# Reading a minibinder interface on a Citrobacter kinase

An isoleucine on one of the target's strands sits at the heart of this site, with aromatic residues next to it and a helix bearing leucines and lysines alongside. The target is a sugar tyrosine-protein kinase from Citrobacter amalonaticus, possibly a single domain of it, and the binder is a 78-residue miniprotein. Every structure and outcome here is a model's prediction, and none has been checked by experiment.

Target sequence: MVYRLYAEVRNEAQEKVAYFQSLYNKNDFSNMYANGTNDFQKITSKEDFFMLMRKKKEILGDFIKSDLISSNVINANVVVLTYRSTYTHYSLVEEFTLMRKDDSDKLRLGTYFIDDGGKRGKVIKL

Starting binder: MKPKKYSIYLDEETGALRIAPDGAKEEEIKSSPSPLIAEIELDPENDLFSEEFLKKYIKAAFRSTLVALDRIEKEKKQ

In silico complex, binder last:
């Protein structure tokens, strides 16, 4: 079933992801983490998040560009965005879930993961 | 609006994590099977994710990302 798309919140979510990628390139992991939801921060410690981002930077390099593969607006408060992203050393699929409590709140990072093609080592090398 | 099912799959070998709307299964989101780790129902207007599911999902996503990064690093070794 296709959820109704909320053009405004979908655009806002995409802008938030672009902001995260700019912070990533600056190694400003502290501000990336500060823009996580409360639940994200409860489950993921700051130290673990920094370790993940440092490892990501070492392996993938800097963010270059991305193409939106899909967007799922579950409701006005949850947006799941899937990108094909190109980094200096590798291209892969990333998923960002952006969440807020209500429309007066800002979207924050609810979850993040990397899908390396989902095909057990299907890897695009630079 | 009526709640909509989502199925979540984690491939522990690759670390891939996938969400399939409408309870849609393997055929629509992947070329290889992954174990189902959760089914949830969301009210698209109000339900963002249950507390229990969100806890599991955040942990799984972190682990999945680490596994994916480790696989990529291994592929790049000389």
């Amino acid at each position: 079933m296709v959820y109704r798309l909320y053009a405004e919140v979908r655009n806002e979510a995409q802008e938030k992801v672009a902001y995260f990628q700019s912070l990533y390139n600056k190694n400003d992991f502290s501000n990336m983490y500060a823009n996580g939801t409360n639940d994200f921060q409860k489950i993921t410690s700051k130290e673990d998040f920094f370790m993940l981002m440092r490892k990501k930077k070492e392996i993938l390099g800097d963010f270059i560009k991305s193409d939106l593969i899909s967007s799922n607006v579950i409701n006005a408060n949850v947006v799941v965005l899937t990108y094909r992203s190109t980094y200096t050393h590798y291209s892969l699929v990333e998923e960002f879930t952006l969440m807020r409590k209500d429309d007066s709140d800002k979207l924050r990072l609810g979850t993040y993961f990397i899908d390396d093609g989902g095909k057990r080592g299907k890897v695009i090398k630079l | 609006m009526k709640p909509k099912k989502y199925s979540i799959y984690l491939d522990e070998e690759t670390g891939a994590l996938r969400i399939a709307p409408d309870g849609a299964k393997e055929e629509e989101i992947k070329s290889s099977p992954s174990p189902l780790i959760a089914e949830i129902e969301l009210d698209p207007e109000n339900d963002l994710f249950s507390e229990e599911f969100l806890k599991k999902y955040i942990k799984a996503a972190f682990r999945s990302t680490l596994v994916a990064l480790d696989r990529i690093e291994k592929e790049k070794k000389q």

Each candidate makes replacements in the binder and is compared with the current lead, the best design up to that point. The starting binder is the first lead.

## The binder's third helix and its surroundings

Is A16V with L69Q likely to be harmful to binding? Yes, likely very harmful, and the model cannot place the binder reliably. The binder's Ala16 has no lasting target contact, but its Leu69 nestles among the target's Leu60, Ile114, Lys55 and Lys56. Lysine stems are greasy, so a polar amide plausibly suits this pocket poorly.

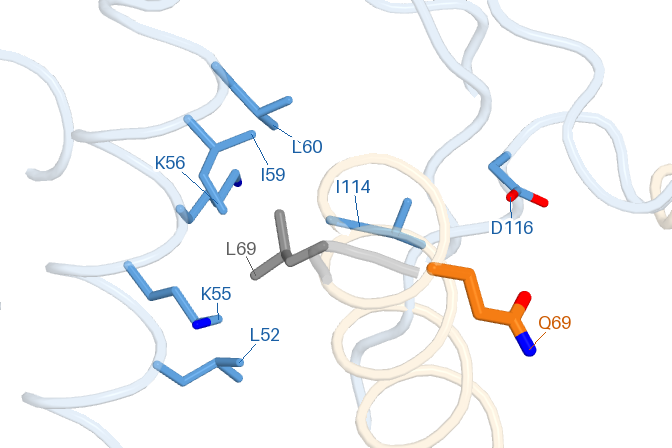
L69Q, overlaid on the earlier pose near the target's Leu60 and Ile114, with the old side chain gray, the new one orange and target residues blue. Throughout, dashed lines are the polar contacts of just the one model drawn; the description keeps to bonds found in a majority of the models.

Would you expect S32Q, Y57V, L69W and I72V to destabilise the complex? Yes, it is likely much less stable, with no dependable pose. Tryptophan may be too bulky for the pocket around binder position 69. Valine at 57 cannot keep tyrosine's hydrogen bond to the target's Glu95, and valine at 72 offers less surface to the target's Ile59, Leu60 and Tyr90.

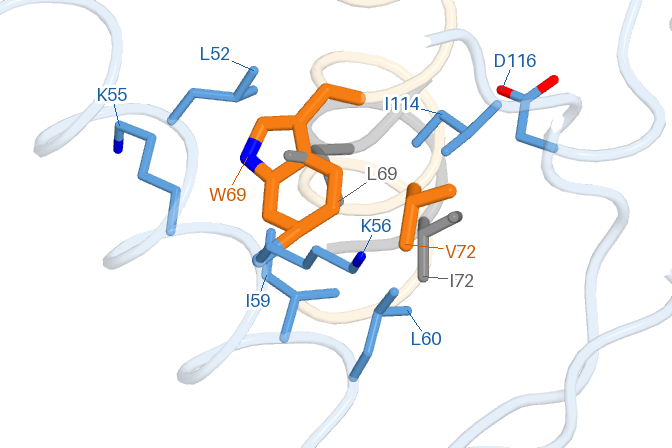
L69W and I72V beside the target's Ile59, Leu60 and Ile114.

True or false: R18K, E45Q, I58S and D70E would cost the binder some of its binding. False; predicted binding is retained. The binder loses Arg18's salt bridge to the target's Asp115 and Ile58's contacts with the target's Asp39, Phe40 and Ile43. In a shifted pose, however, its Ser58 hydrogen-bonds to the target's Gly110 backbone and its Ile19 pairs with the target's Lys125, which may compensate. The current lead stays.

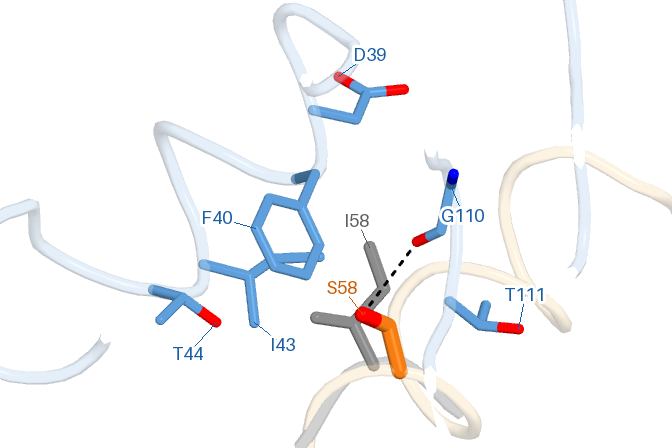
I58S among the target's Phe40, Ile43, Gly110 and Thr111.

Might the variant with L17R, D47Q, L48S and L69D be expected to bind more poorly? Yes, far poorer binding is expected, and no credible complex emerges. The binder gives up leucines that touch the target's Phe113 (from position 17), Val78 (from 48) and Leu60 pocket (from 69). Putting charged or polar groups against these oily surfaces is probably costly.

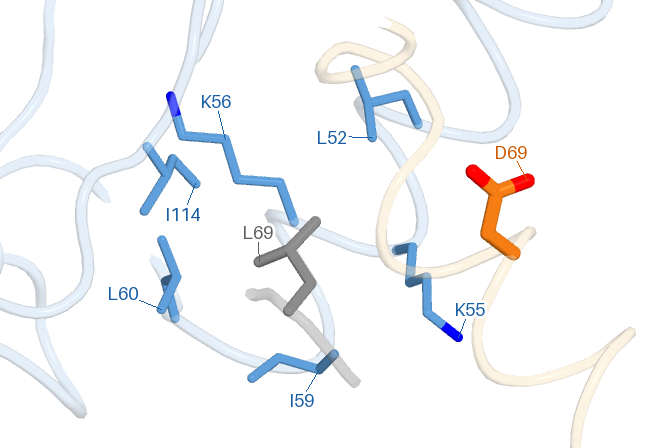
L69D, overlaid on the earlier pose near the target's Lys56, Leu60 and Ile114.

What are E13D and L66A likely to do to binding? Likely nothing much, so the current lead stands. Binder position 13 stays clear of the target. The binder's Leu66 rests on the target's Met51 and Leu52, whereas alanine only grazes Leu52 and Lys55 as the pose shifts. This leucine seems dispensable here.

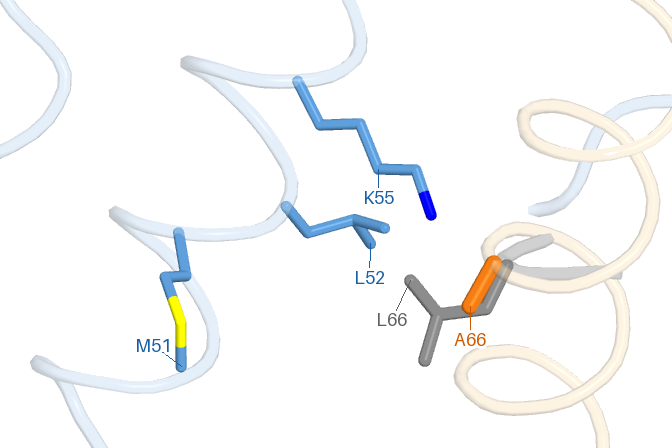
L66A next to the target's Met51, Leu52 and Lys55.

What's the likely effect of S31L, D43Y, K59W and T65F? Likely a large loss in binding, with the binder's placement uncertain. Binder positions 31 and 43 start without steady contacts, and its Lys59 leans on the target's Ile43. Its Thr65 fits against the target's Leu52, Tyr112 and Ile114 and hydrogen-bonds to the Ile114 backbone. Phenylalanine cannot make that bond, though the other replacements may also contribute.

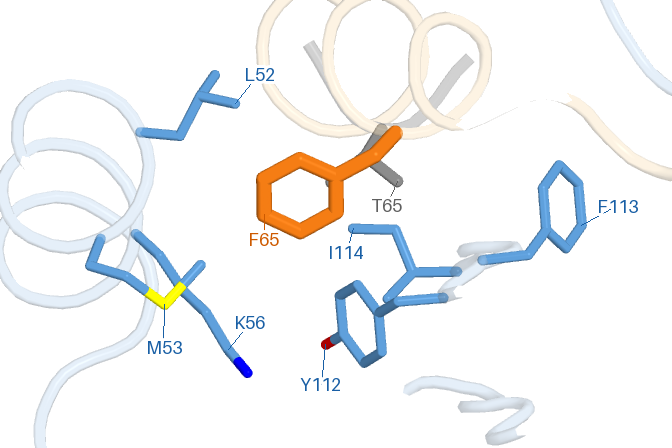
T65F among the target's Leu52, Tyr112 and Ile114.

## The sheet face and the strand edge

Is K4I with L48I likely to be harmful to binding? No, likely neutral, and neither is kept. Binder position 4 makes no steady contact either way. At 48, leucine touches the target's Val78 and isoleucine touches its Leu126, apparently an even trade of hydrophobic partners.

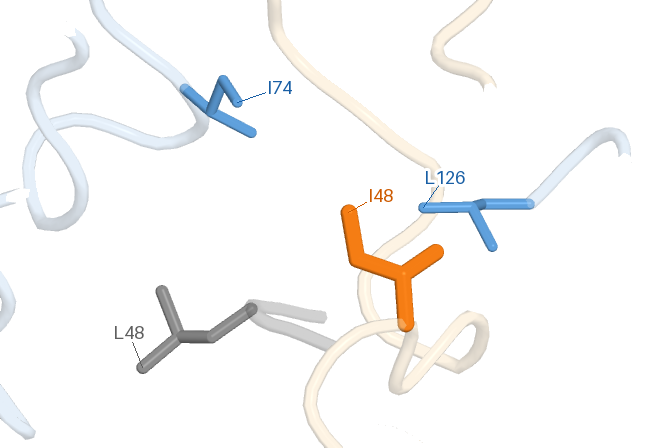
L48I near the target's Ile74 and Leu126, with the old binder overlaid on the new pose.

Would you expect L17T, D22N, L54P and R71D to destabilise the complex? Yes, it is likely destabilised. The binder's Thr17 only brushes the target's Phe113, which leucine covered, and its Pro54 loses leucine's contact with the target's Met99. Proline may also strain the helix. A new salt bridge from the binder's Asp71 to the target's Lys122 does not appear to make up for this.

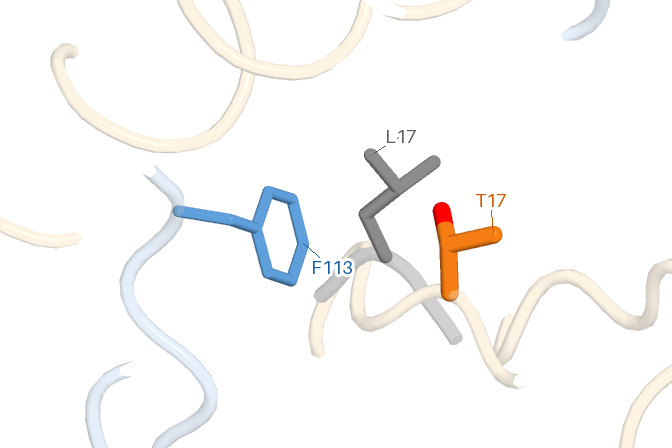
L17T beside the target's Phe113.

True or false: D11K and L69Q would cost the binder some of its binding. True; a great deal is predicted to be lost, and the model finds no trustworthy pose. The binder's Asp11 forms a salt bridge with the target's Arg120, which lysine would tend to repel. L69Q now appears with a different companion and the same outcome, casting suspicion on the glutamine without isolating it.

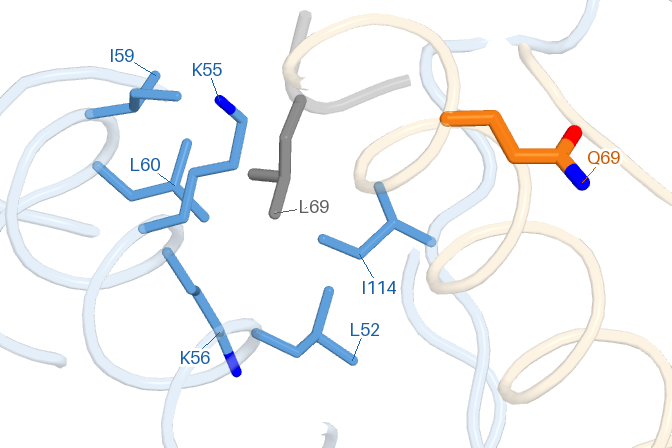
L69Q, overlaid on the earlier pose among the target's Lys55, Lys56, Leu60 and Ile114.

Might the variant with P35S and T65Q be expected to bind more poorly? No; it should bind better, and it becomes the current lead. The binder's Gln65 keeps threonine's neighbours on the target, Leu52, Tyr112 and Ile114, but hydrogen-bonds to the backbone of Tyr112 instead of Ile114. The pose shifts, and the binder's Leu17 pairs backbone to backbone with the target's Gly121 and Val123. Binder Ser35 has no steady contact, yet could influence the loop's shape, so the credit stays shared.

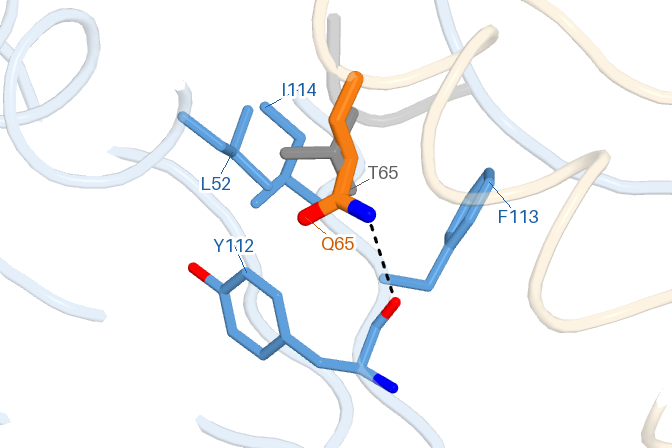
T65Q against the target's Leu52, Tyr112 and Ile114.

What are R18L and Q65T likely to do to binding? Likely very little, so the current lead keeps Arg18 and Gln65. Either side chain at binder position 18 lies against the target's Val123. Threonine at 65 keeps the same neighbours but lacks the bond to the target's Tyr112, which suggests that this bond alone does not explain the previous gain.

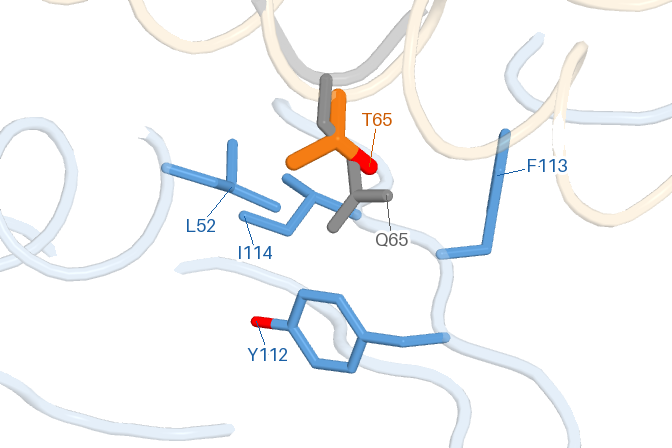
Q65T beside the target's Leu52, Tyr112 and Ile114.

## The target's helix, sheet and nearby loop

What's the likely effect of E28D, F62W, L69E and D70Y? Likely a severe loss in binding, with no convincing pose. The binder's Phe62 sits against the target's Thr44, Asp48 and Leu52, where tryptophan may not fit, and Glu69 brings charge into the greasy pocket. The other replacements disturb salt bridges from binder Glu28 to target Lys125 and from binder Asp70 to target Lys55.

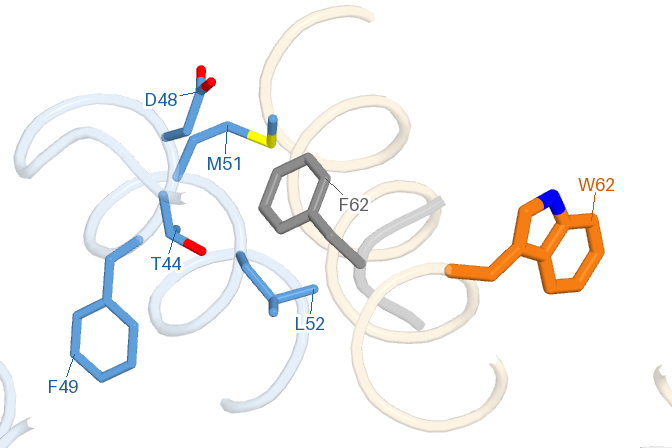
F62W, overlaid on the earlier pose near the target's Thr44, Asp48 and Leu52.

Are Y6L, F49L, E51N and Y57L likely to be harmful to binding? Yes, likely harmful. The binder's Phe49 spans the target's Ile74, Val78, Val80 and Thr97, while leucine reaches only Val78. Binder Leu57 lacks tyrosine's hydrogen bond to the target's Lys122, and some strand pairing disappears. These losses seem to outweigh removing the binder's Glu51 from beside the like-charged target Asp39.

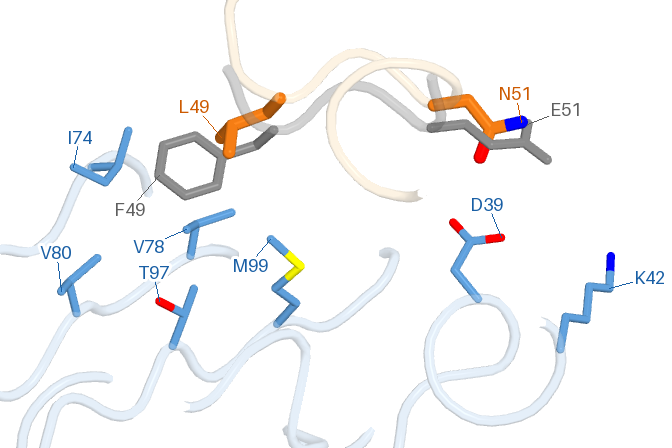
F49L and E51N near the target's Asp39, Ile74, Val78 and Val80.

Would you expect T14E, L17F, R18M and A61V to destabilise the complex? Yes, likely severely, and the binder has no reliable placement. In the current lead, the binder's Thr14 hydrogen-bonds to the target's Lys119 backbone, and its Leu17 and Ala61 both lie by the target's Phe113. Larger side chains may crowd this spot, though no contacts are available to confirm that.

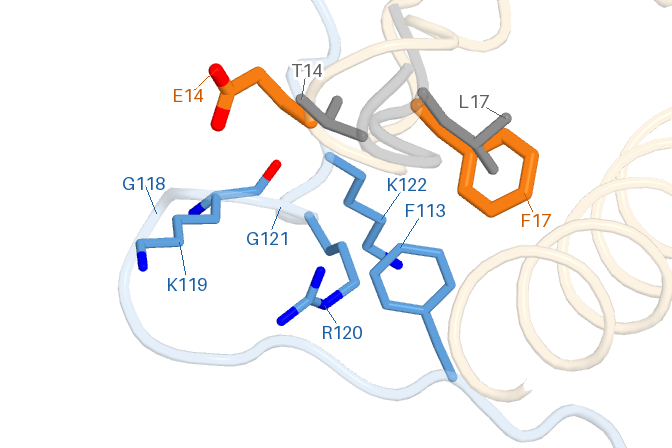
L17F and T14E, overlaid on the earlier pose near the target's Phe113, Lys119 and Lys122.

True or false: I37G, A68Q, R71Y and E75K would cost the binder some of its binding. False; it is predicted to gain binding, and this candidate becomes the current lead. The binder's Gln68 keeps alanine's contact with the target's Ile114 and adds hydrogen bonds to the backbone of Ile114 and Asp116. At binder position 75, a glutamate uncomfortably near Asp116 becomes a lysine that forms a salt bridge with it and hydrogen-bonds to the target's Tyr90.

The binder's Tyr71 gives up arginine's salt bridge to the target's Asp116 but ends its repulsion with the target's Arg120. The backbone of binder Gly37 bonds to the target's Glu95. The pose shifts too, with the binder's first strand taking over the pairing from its second. No single replacement can claim the gain.

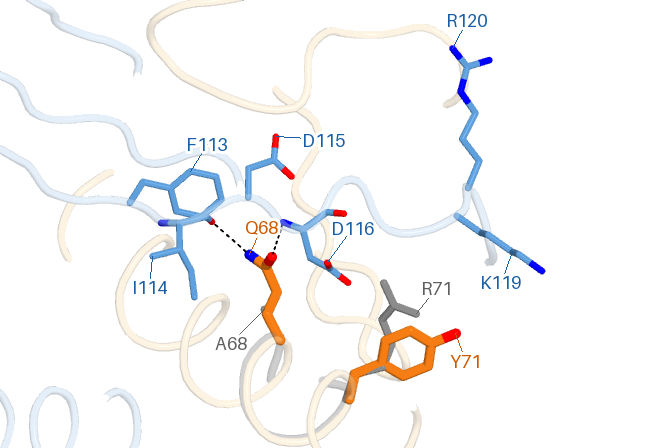
A68Q and R71Y near the target's Ile114, Asp116 and Arg120.

## The target's tail and the centre of the site

Might the variant with D11N, K55Y, F62L and D70E be expected to bind more poorly? Yes, poorer binding is expected. The binder's Asn11 still finds a backbone partner, the target's Arg120 instead of Gly121, and its Tyr55 still meets the target's Ile43. But binder Leu62 hardly reaches the target's Leu52, and binder Glu70 loses the salt bridge to the target's Lys55. Since D70E appeared earlier in a neutral candidate, the lost aromatic ring is a reasonable suspect.

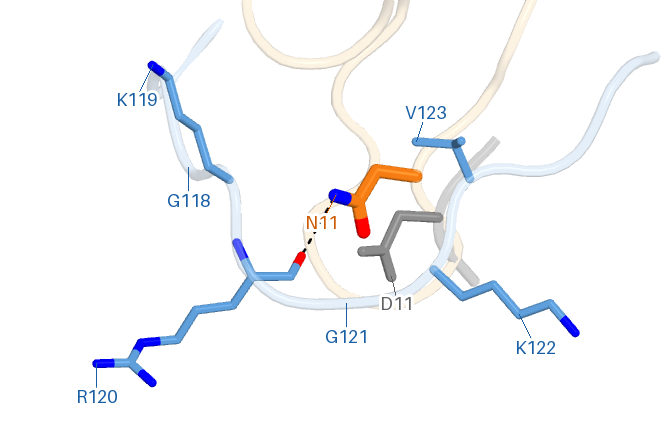
D11N beside the target's Arg120 and Gly121.

What are Y9L, F49S, K59G and D70L likely to do to binding? Likely diminish it. The binder's Ser49 abandons the target's Ile74, Val78 and Val80, and its Leu9 no longer touches the target's Ile124. Binder Gly59 scarcely meets the target's Ile43, while binder Leu70 touches the target's Lys55 without a salt bridge. Thinner packing overall is a plausible cause.

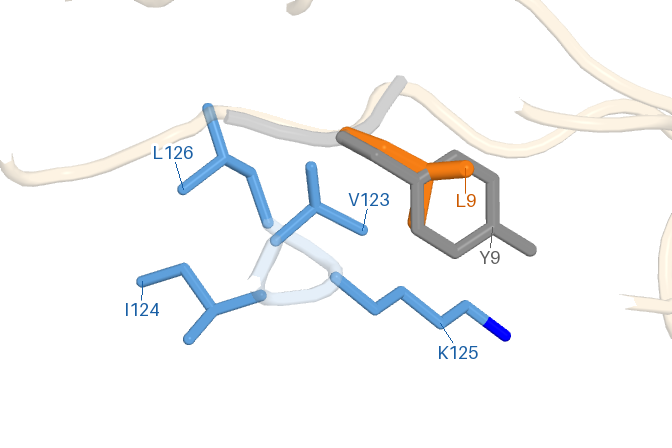
Y9L along the target's Val123, Ile124 and Lys125.

What's the likely effect of D11W, L36D, Q65F and D70W? Likely a large loss in binding. The binder's Trp11 and Phe65 find plenty to touch, but lose hydrogen bonds to the target's backbone, at Gly121 and at Tyr112 and Ile114 respectively. Binder residues 34 to 36 lose their bonds to the target's Asp115 and Glu95, and Trp70 drops the salt bridge. Added bulk seems a poor substitute for these polar links.

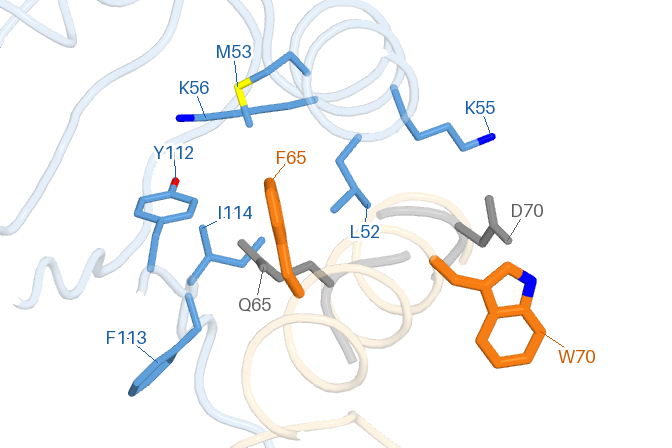
Q65F and D70W near the target's Leu52, Lys55, Tyr112 and Ile114.

Is S64Y with Q65I likely to be harmful to binding? Yes, likely very harmful. The binder's Tyr64 meets the target's Phe113 more fully than serine did, and its Ile65 keeps glutamine's neighbours. However, isoleucine cannot hydrogen-bond to the target's Tyr112 and Ile114 backbone, and the bond from binder Gly37 to target Glu95 also goes. Covering backbone groups with a nonpolar side chain may be costly, though tyrosine could share the blame.

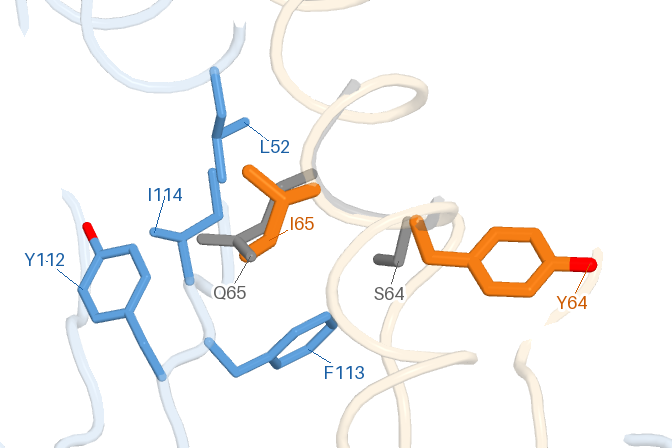
Q65I and S64Y beside the target's Leu52, Tyr112, Phe113 and Ile114.

## What this target wants from a binder

The best design carries P35S, I37G, T65Q, A68Q, R71Y and E75K. It is predicted to bind far better than the starting binder, and its modelled interface is confident.

Final binder: MKPKKYSIYLDEETGALRIAPDGAKEEEIKSSPSSLGAEIELDPENDLFSEEFLKKYIKAAFRSQLVQLDYIEKKKKQ

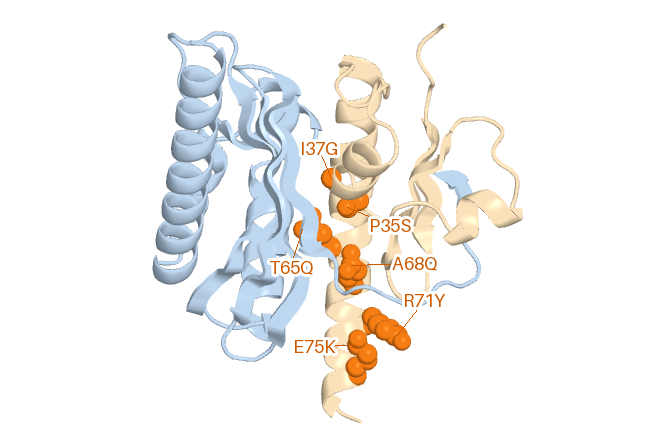
The whole final complex, with the target pale blue, the binder pale orange and the side chains that differ from the start as orange spheres.

The predictions favor a helix with well-fitted hydrophobic anchors, although most of the evidence comes from grouped replacements. Binder position 69 favors leucine against the target's Leu60 and Ile114; every candidate with a polar, acidic or bulkier residue there fares far worse. Phenylalanine is favored at binder position 62, by the target's Leu52, and at 49, over its Ile74, Val78 and Val80. Leucine at 17 and tyrosine at 57 suit the target's Phe113.

Beside these anchors, the predictions favor polar partners: glutamine or threonine at binder position 65, glutamine at 68 for the backbone around the target's Ile114, and lysine at 75 for its Asp116. The final design also pairs its first strand with the target's Ile124 and Leu126, and bonds to the target's Glu95 through binder residues 35 to 37. Binder positions 48, 58 and 66 appear more forgiving, at least in the starting design.

The predictions disfavor shrinking the aromatic anchors, putting charge into the leucine's pocket, and placing phenylalanine or isoleucine at binder position 65, where touching the target does not seem to be enough.